A lone arginine, set on a helix among tyrosines and acidic side chains, marked the binding site on the target, a hemerythrin-like domain-containing protein from Cyanophyceae. The binder was a nanobody. All structures and outcomes here were computed, and none was confirmed by experiment.

Target sequence: MSFDMYSGNLHDAIHPHEEYLLAIAANAPKKYPELTALRDRFYDDPRISVEQCDALLHELIDLLSDHVNKNDIISVNLISRLLSFFSLARRSDRAIVCKSD

Starting nanobody: QVQLQESGGGLVQAGGSLRLSCAASGHAIYADAMGWFRQAPGKEREFVGAINRRDGSTSYADSVKDRFTISRDNAKNTVYLEMNNLKPEDTAVYYCAAGFALRRRLGREEVYAYWGQGTQVTVSS

Structure prediction before any mutation:
Amino acid sequence: MSFDMYSGNLHDAIHPHEEYLLAIAANAPKKYPELTALRDRFYDDPRISVEQCDALLHELIDLLSDHVNKNDIISVNLISRLLSFFSLARRSDRAIVCKSD
Amino acid sequence: QVQLQESGGGLVQAGGSLRLSCAASGHAIYADAMGWFRQAPGKEREFVGAINRRDGSTSYADSVKDRFTISRDNAKNTVYLEMNNLKPEDTAVYYCAAGFALRRRLGREEVYAYWGQGTQVTVSS
């Protein structure tokens, strides 16, 4: 079971073993409010607006910086993959449609 | 690699007690839900109980309610399953599981992202 994200034909997913990243972000909700909000709606087939995508990109960059400093390569690779997806999706200037199953 | 490690299984007489431990490491330390499941020979794996690591709330399958207790030691990233008044029907491999999504029903296996290798509990009559 995965959380699927679509921007037109562009696709990525957050798999169950990758969901920990959102749990880490939710432990610091003032620093990561948009990642926290995404986690709160994770099972509600959320849509991610262009404005929310911009905010998620900034938060993912901050989260990446934290995990590079911790030498957590699994998390660095996951964050980098998500950054690539959201950056490409942002260029299409449309909302991201998510499917929660 | 190994994110959850169960221990404490073994052979016990009916009416006895055992305490299982599940130690989390790696990314499993961030899991909000910790669950216990069991699988008897020839049966499907079934929910035993779960704990919310943030607030300590617990839930249990009806078959083990009032006999089993789940507790946590967050400093050690460990949860425990205390099993009392054991019955031969409790014989199974017991699995610890960890999940990150607390808004779903915790008795469903798809909620859990990480699974331990299992520990055998055998209750003799």

Numbering runs sequentially along each chain, not by an antibody scheme. The arginine was target R39, which formed a salt bridge with binder D32 in CDR1. The rest of CDR1 lay against target Y20, I24, D72, I74 and S75, while CDR3 stretched from target P16 and H17 across E19 and Y20 to Y43. Every replacement was made in the binder, and each trial was compared with the incumbent, the best design up to that point.

## Trial 1: CDR1 and CDR3

Y30L/F100P was predicted to bind far worse than the starting design. Binder Y30 had packed on target I24, while F100 had packed on target E19 and Y20 and hydrogen-bonded through its backbone to R39. The variant had no reliable pose. Both rings were gone, and proline also constrains the backbone, so several causes were plausible.

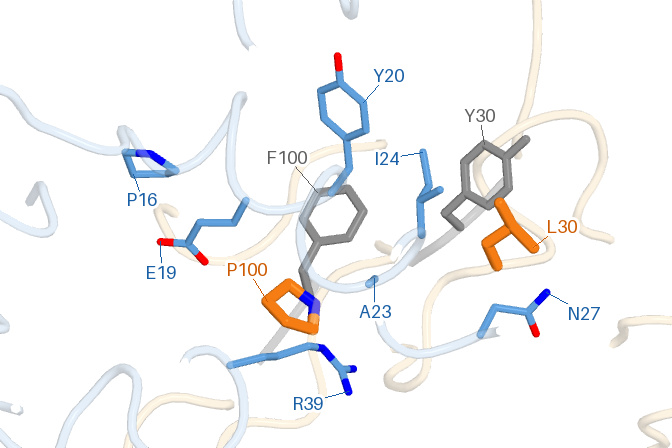
Y30L/F100P near target E19, Y20, I24 and R39, with old side chains in gray, new ones in orange and target residues in blue. Only one of the repeated predictions is pictured each time, with dashes for its possible hydrogen bonds; the description keeps to bonds found in a majority of the models.

## Trial 2: CDR3

With F100R/A113M, predicted binding was greatly reduced. Binder A113 had rested on target P16, where methionine may have been too long. Arginine at 100 traded a flat ring for a positive charge, perhaps unwelcome near target R39. The binder could not be placed with confidence, so neither idea could be checked.

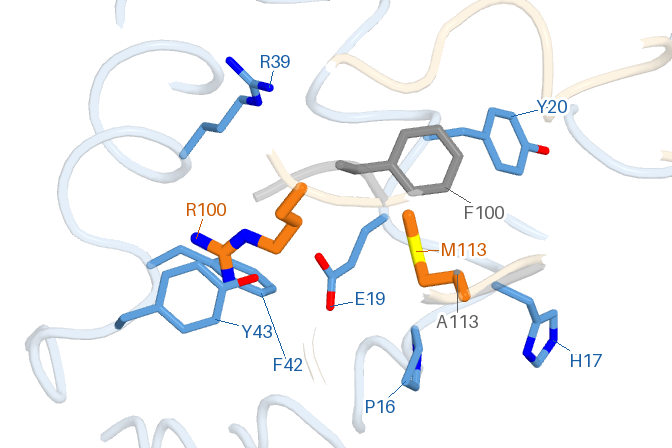
F100R/A113M near target P16, E19, Y20 and R39, with the variant laid onto the earlier design's pose.

## Trial 3: CDR3

F100L/A101L was predicted to bind worse, and its placement was uncertain. Leucine kept position 100 hydrophobic but lacked the broad face that phenylalanine had laid on target E19 and Y20. At 101, it added branched bulk where alanine had packed on target Y43. Either could have spoiled the fit.

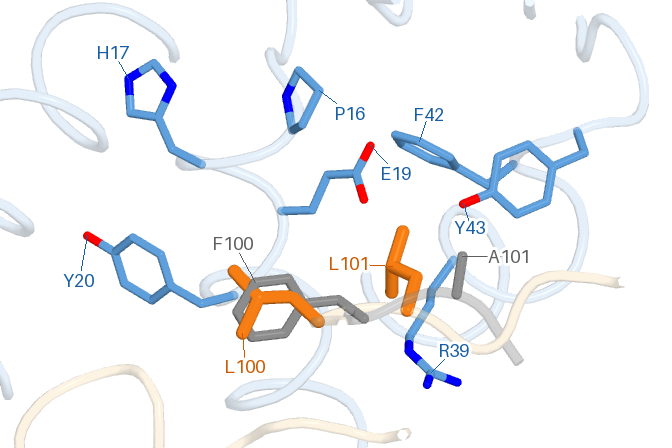
F100L/A101L near target E19, Y20, R39 and Y43.

## Trial 4: CDR1 and CDR3

Predicted binding fell sharply with Y30N/Y114D. Binder Y114 had packed on target H17 and hydrogen-bonded to its backbone. Short polar side chains probably could replace neither that reach nor the packing of binder Y30 on target I24, though no dependable pose emerged to show it.

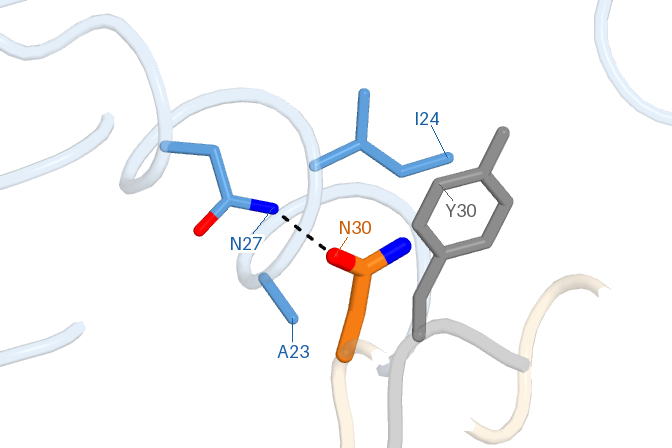
Y30N near target A23, I24 and N27.

## Trial 5: CDR1 and CDR3

D32W/Y114Q was predicted to bind much worse. Tryptophan removed the charge that had paired binder D32 with target R39. Glutamine could still donate a hydrogen bond, but had no ring to set against target H17. The complex was too uncertain to separate these effects.

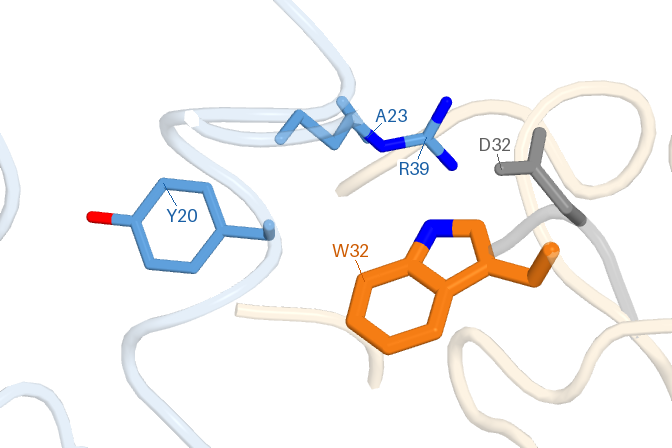
D32W near target Y20, A23 and R39, with the variant laid onto the earlier design's pose.

## Trial 6: CDR1

Y30I alone reduced predicted binding. Binder Y30 had packed on target I24, and with isoleucine the nanobody no longer settled into a clear pose. Hydrophobic character was apparently not enough here, and the length or flat shape of tyrosine probably mattered.

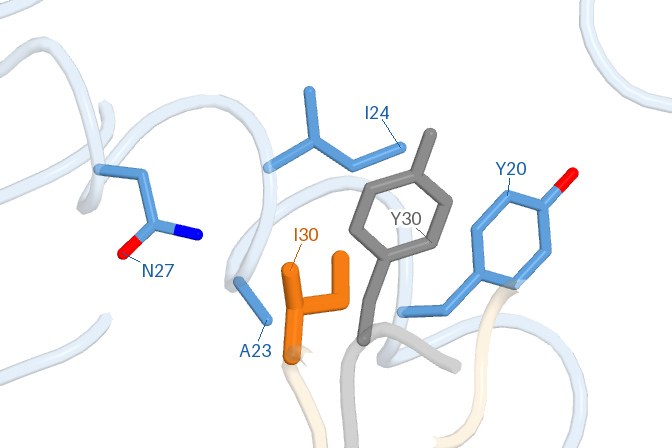
Y30I near target Y20, A23, I24 and N27.

## Trial 7: CDR3

V111K left predicted binding essentially unchanged. Binder V111 had made no consistent contact with the target, and the lysine only grazed target Y43, while binder R104 lost its packing on that tyrosine. The new charge found no partner in this pose, and the starting design remained the incumbent.

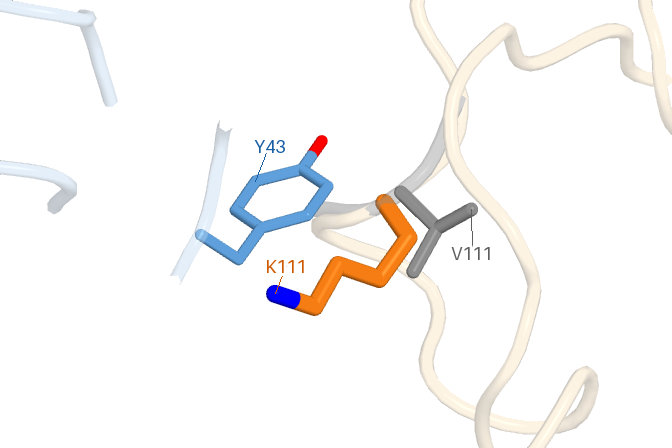
V111K beside target Y43.

## Trial 8: CDR1 and CDR2

Y30L/R54L was predicted to bind worse and gave no trustworthy pose. Binder R54 had hydrogen-bonded to target N27 but also sat close to the like charge of target R39. Leucine removed both the bond and the possible repulsion. Any benefit may have been hidden by the loss of binder Y30's ring from target I24.

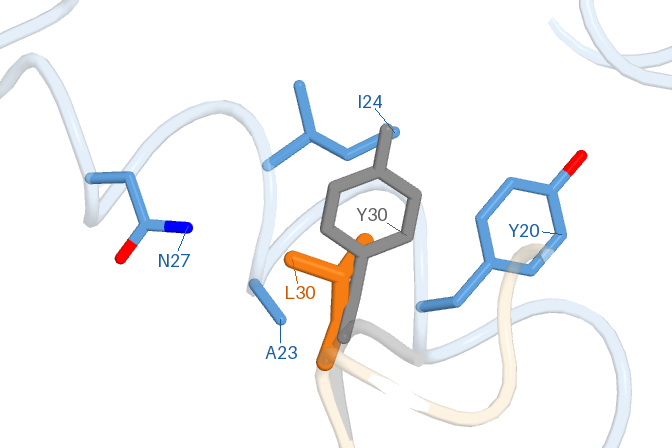
Y30L near target Y20, A23, I24 and N27.

## Trial 9: CDR1 and CDR3

For D32W/F100S, predicted binding was severely reduced. Tryptophan could not form the salt bridge to target R39, and serine was probably too small to cover target E19 and Y20. Neighboring polar and nonpolar contacts were thus disturbed together, and the binder's position was left unresolved.

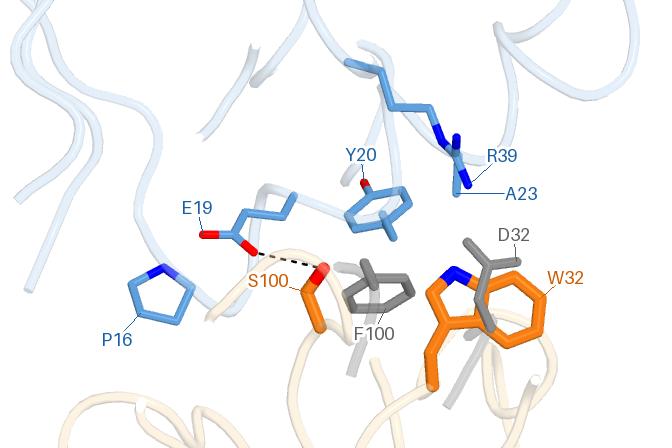
D32W/F100S near target E19, Y20, A23 and R39.

## Trial 10: CDR3

A101N was predicted to bind better and became the incumbent. Asparagine packed on target Y43 as alanine had, while binder R103 stopped packing on target D40. A small amide could suit this partly polar edge of the site, but no new hydrogen bond appeared, and the contacts did not explain the gain.

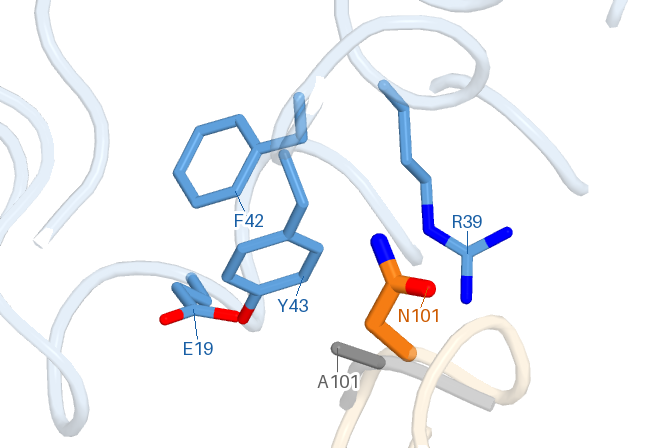
A101N near target E19, R39, F42 and Y43.

## Trial 11: CDR1 and CDR3

H27W/Y114E was predicted to bind far worse than the incumbent. Binder H27 had packed on target Y20 and I74 and hydrogen-bonded to target D72 and S75, an arrangement that a larger ring with just one nitrogen might not reproduce. Glutamate meanwhile removed the ring that had met target H17. No convincing pose was found.

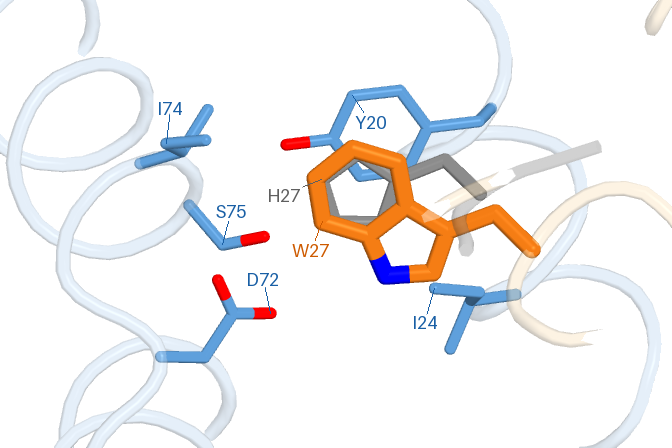
H27W near target Y20, D72, I74 and S75.

## Trial 12: CDR3

R103Y/A113V reduced predicted binding. Binder R103 had hydrogen-bonded to the backbone of target D40 and formed a salt bridge with target D44, whereas tyrosine made no lasting contact. Valine still packed on target P16, but neighboring binder Y114 lost its hydrogen bond to the backbone of target H17. Losses at either end of the loop could have been responsible.

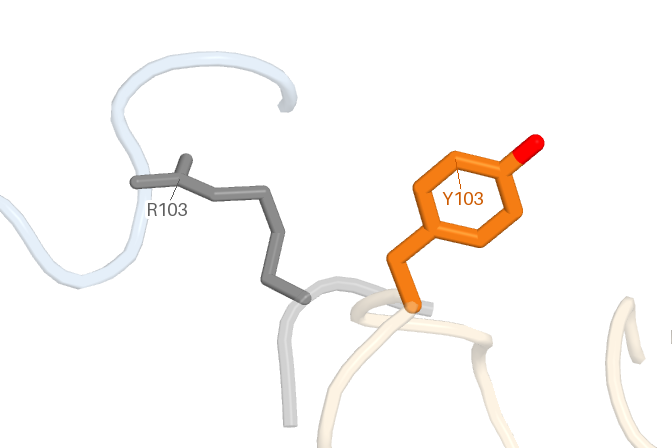
R103Y, with the old binder laid onto the new pose and no target residue close enough to be drawn.

## Trial 13: CDR3

V111K/A113G was predicted to bind far better, and it took over as the incumbent, retaining N101. Where valine had been out of contact, binder K111 formed a salt bridge with target E19 and both packed on and hydrogen-bonded to target Y43. G113 only brushed target P16 and H17.

Binder N101 also shifted. It gave up packing on target Y43 for a backbone hydrogen bond to it, packed on target R39 and hydrogen-bonded to that arginine's backbone. Binder R103 lost its salt bridge to target D44. Since V111K had been neutral in the starting design, the lysine seemed to need the right surroundings. Glycine may have let the loop reseat itself, but its role could not be separated from that of the N101 background.

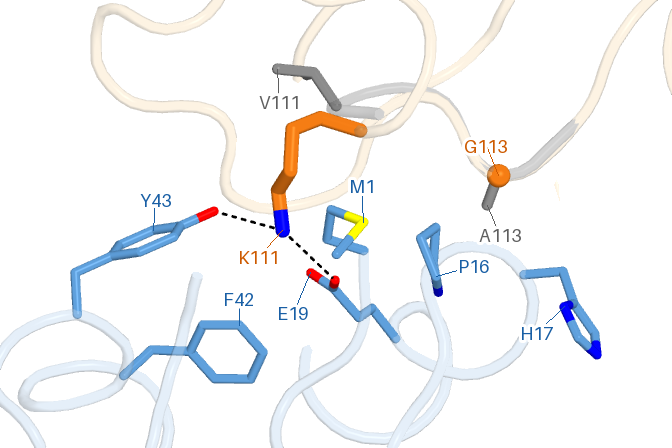
V111K/A113G near target P16, H17, E19 and Y43, with the old binder laid onto the new pose.

## Trial 14: CDR3

With R105M, predicted binding was about the same, and the incumbent stayed. Methionine packed on target Y43 just as arginine had. This suggested that the contact relied on a long side chain more than on a positive charge.

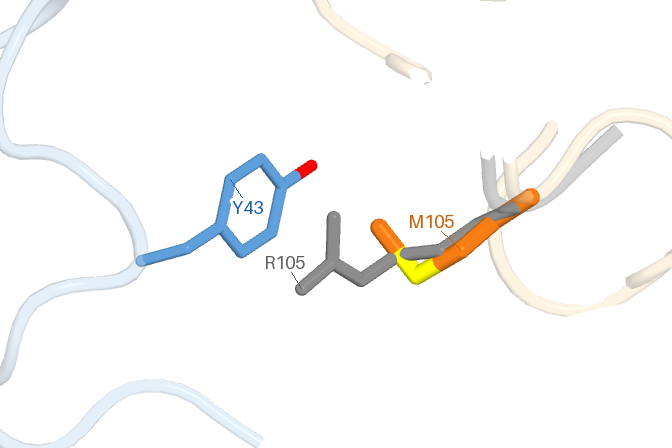
R105M beside target Y43.

## Trial 15: CDR3

F100Y/K111H was predicted to bind much worse. Binder Y100 kept the phenylalanine's contacts with target E19, Y20 and R39. Histidine, however, lost the lysine's contacts with target E19 and Y43 and packed on target M1 instead.

Binder N101 lost its hold on target R39 and returned to packing on target Y43. Binder R103 regained target D44 and R104 packed on target Y43, much as in the starting design. This reversal pointed to the shorter, mostly neutral histidine, although a cost from the tyrosine's hydroxyl could not be excluded.

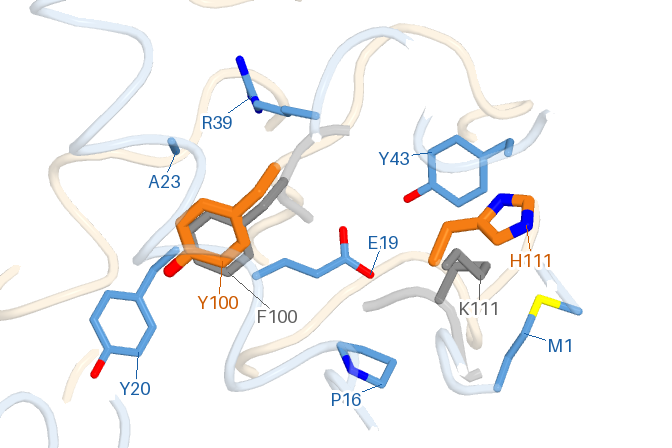
F100Y/K111H near target M1, E19, Y20, R39 and Y43.

## Trial 16: CDR1 and CDR3

D32N/G113R brought a large drop in predicted binding. Asparagine preserved the shape of binder D32 but not the charge that had paired with target R39. Arginine added a long side chain where glycine had skimmed target P16 and H17. With the pose in doubt, lost charge and crowding were both possible explanations.

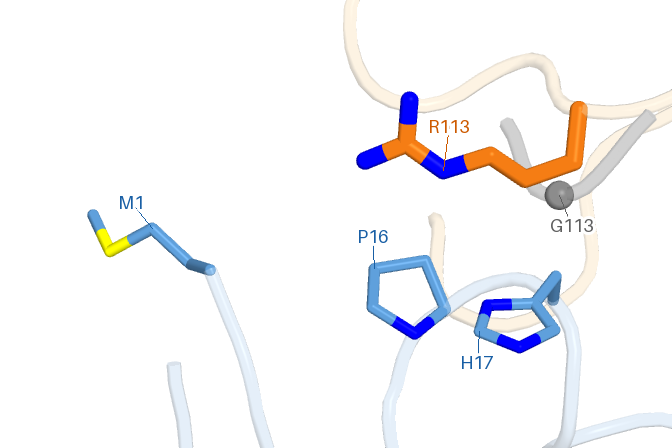
G113R near target M1, P16 and H17.

## Trial 17: CDR3

F100L/Y112Q was predicted to bind far worse, again without a settled pose. Leucine removed the ring from target E19 and Y20. Binder Y112 had made only glancing contact with target P16, which made position 100 the likelier cause, though the tyrosine might have supported the loop itself.

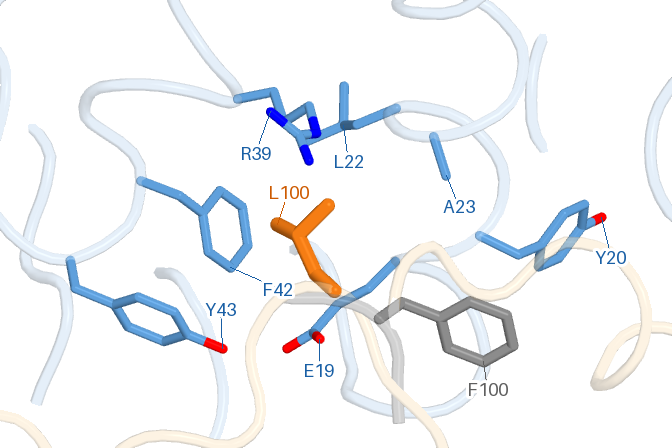
F100L near target E19, Y20, R39 and Y43.

## Trial 18: CDR3

Predicted binding was strongly reduced by N101E/R103D. Binder E101 packed on target Y43, but lost the asparagine's hydrogen bonds and sat near the like charge of target E19. D103 kept packing on target Y43 without the arginine's hydrogen bonds to the backbone of target R39 and D40. Binder R105 also left target Y43, and Y114 left target Y20. Carboxylates cannot donate hydrogen bonds to backbone carbonyls, and probably suited this acidic stretch poorly.

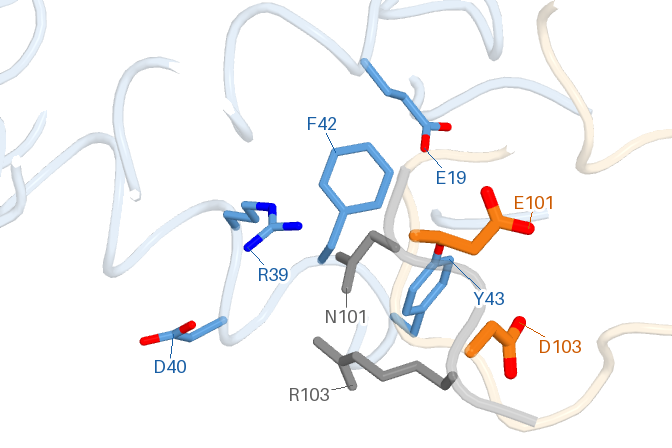
N101E/R103D near target E19, R39, D40 and Y43.

## Trial 19: CDR1 and CDR3

A33T/L102M improved predicted binding and was carried forward. Neither alanine nor threonine at binder position 33 made regular contact with the target, and M102 grazed target Y43 as leucine had. Binder Y114 stopped packing on target Y20. These contacts did not account for the gain, which may have come from an indirect effect on loop shape.

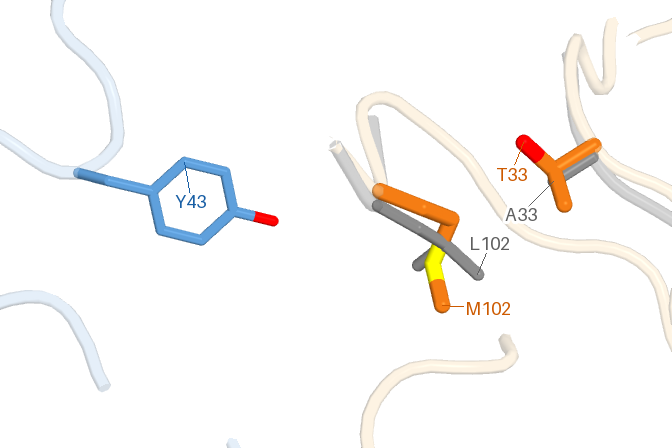
A33T/L102M, with target Y43 drawn.

## The resulting design

The best design carried A33T/A101N/L102M/V111K/A113G. It was predicted to bind far better than the starting nanobody, with a confidently modelled interface.

Final nanobody: QVQLQESGGGLVQAGGSLRLSCAASGHAIYADTMGWFRQAPGKEREFVGAINRRDGSTSYADSVKDRFTISRDNAKNTVYLEMNNLKPEDTAVYYCAAGFNMRRRLGREEKYGYWGQGTQVTVSS

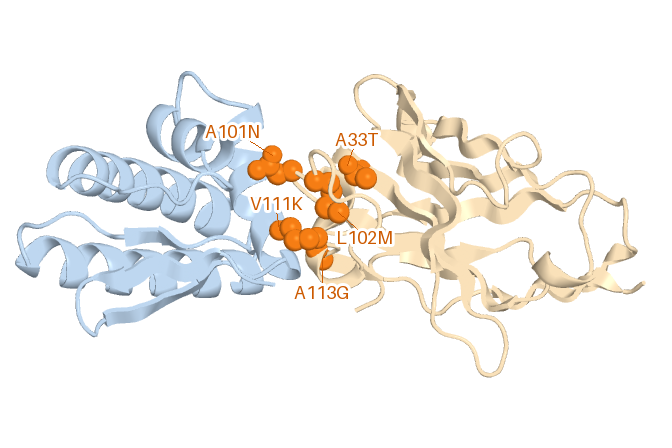
The whole final complex, with the target in pale blue, the binder in pale orange and the side chains that differ from the start as orange spheres.

## What the predictions favored

The predictions favored aromatic binder residues along the target's helical face: H27 between target Y20 and I74, with hydrogen bonds to D72 and S75, Y30 on target I24, F100 on target E19 and Y20, and Y114 on target H17. They also favored keeping the acidic binder D32 opposite target R39. Every variant that altered one of these fared worse, although only Y30 was tested alone.

Around target R39, D40 and Y43, the preference was for hydrogen-bond donors, with a small amide at binder 101 and arginine at 103. Binder 105 needed only to pack on target Y43, which arginine and methionine both did. Lysine at 111 with glycine at 113, on the N101 background, gave the largest predicted gain. The lysine's reach to target E19 and Y43 was not among the steady contacts of the final model, so that explanation remained tentative. T33 and M102 were favored as a pair, for no visible reason.

The changes to avoid, judged mostly from paired replacements, were stripping out the aromatic rings, removing the charge facing target R39, enlarging binder 113 beside target P16, and placing acids at binder 101 and 103 near target E19 and D40.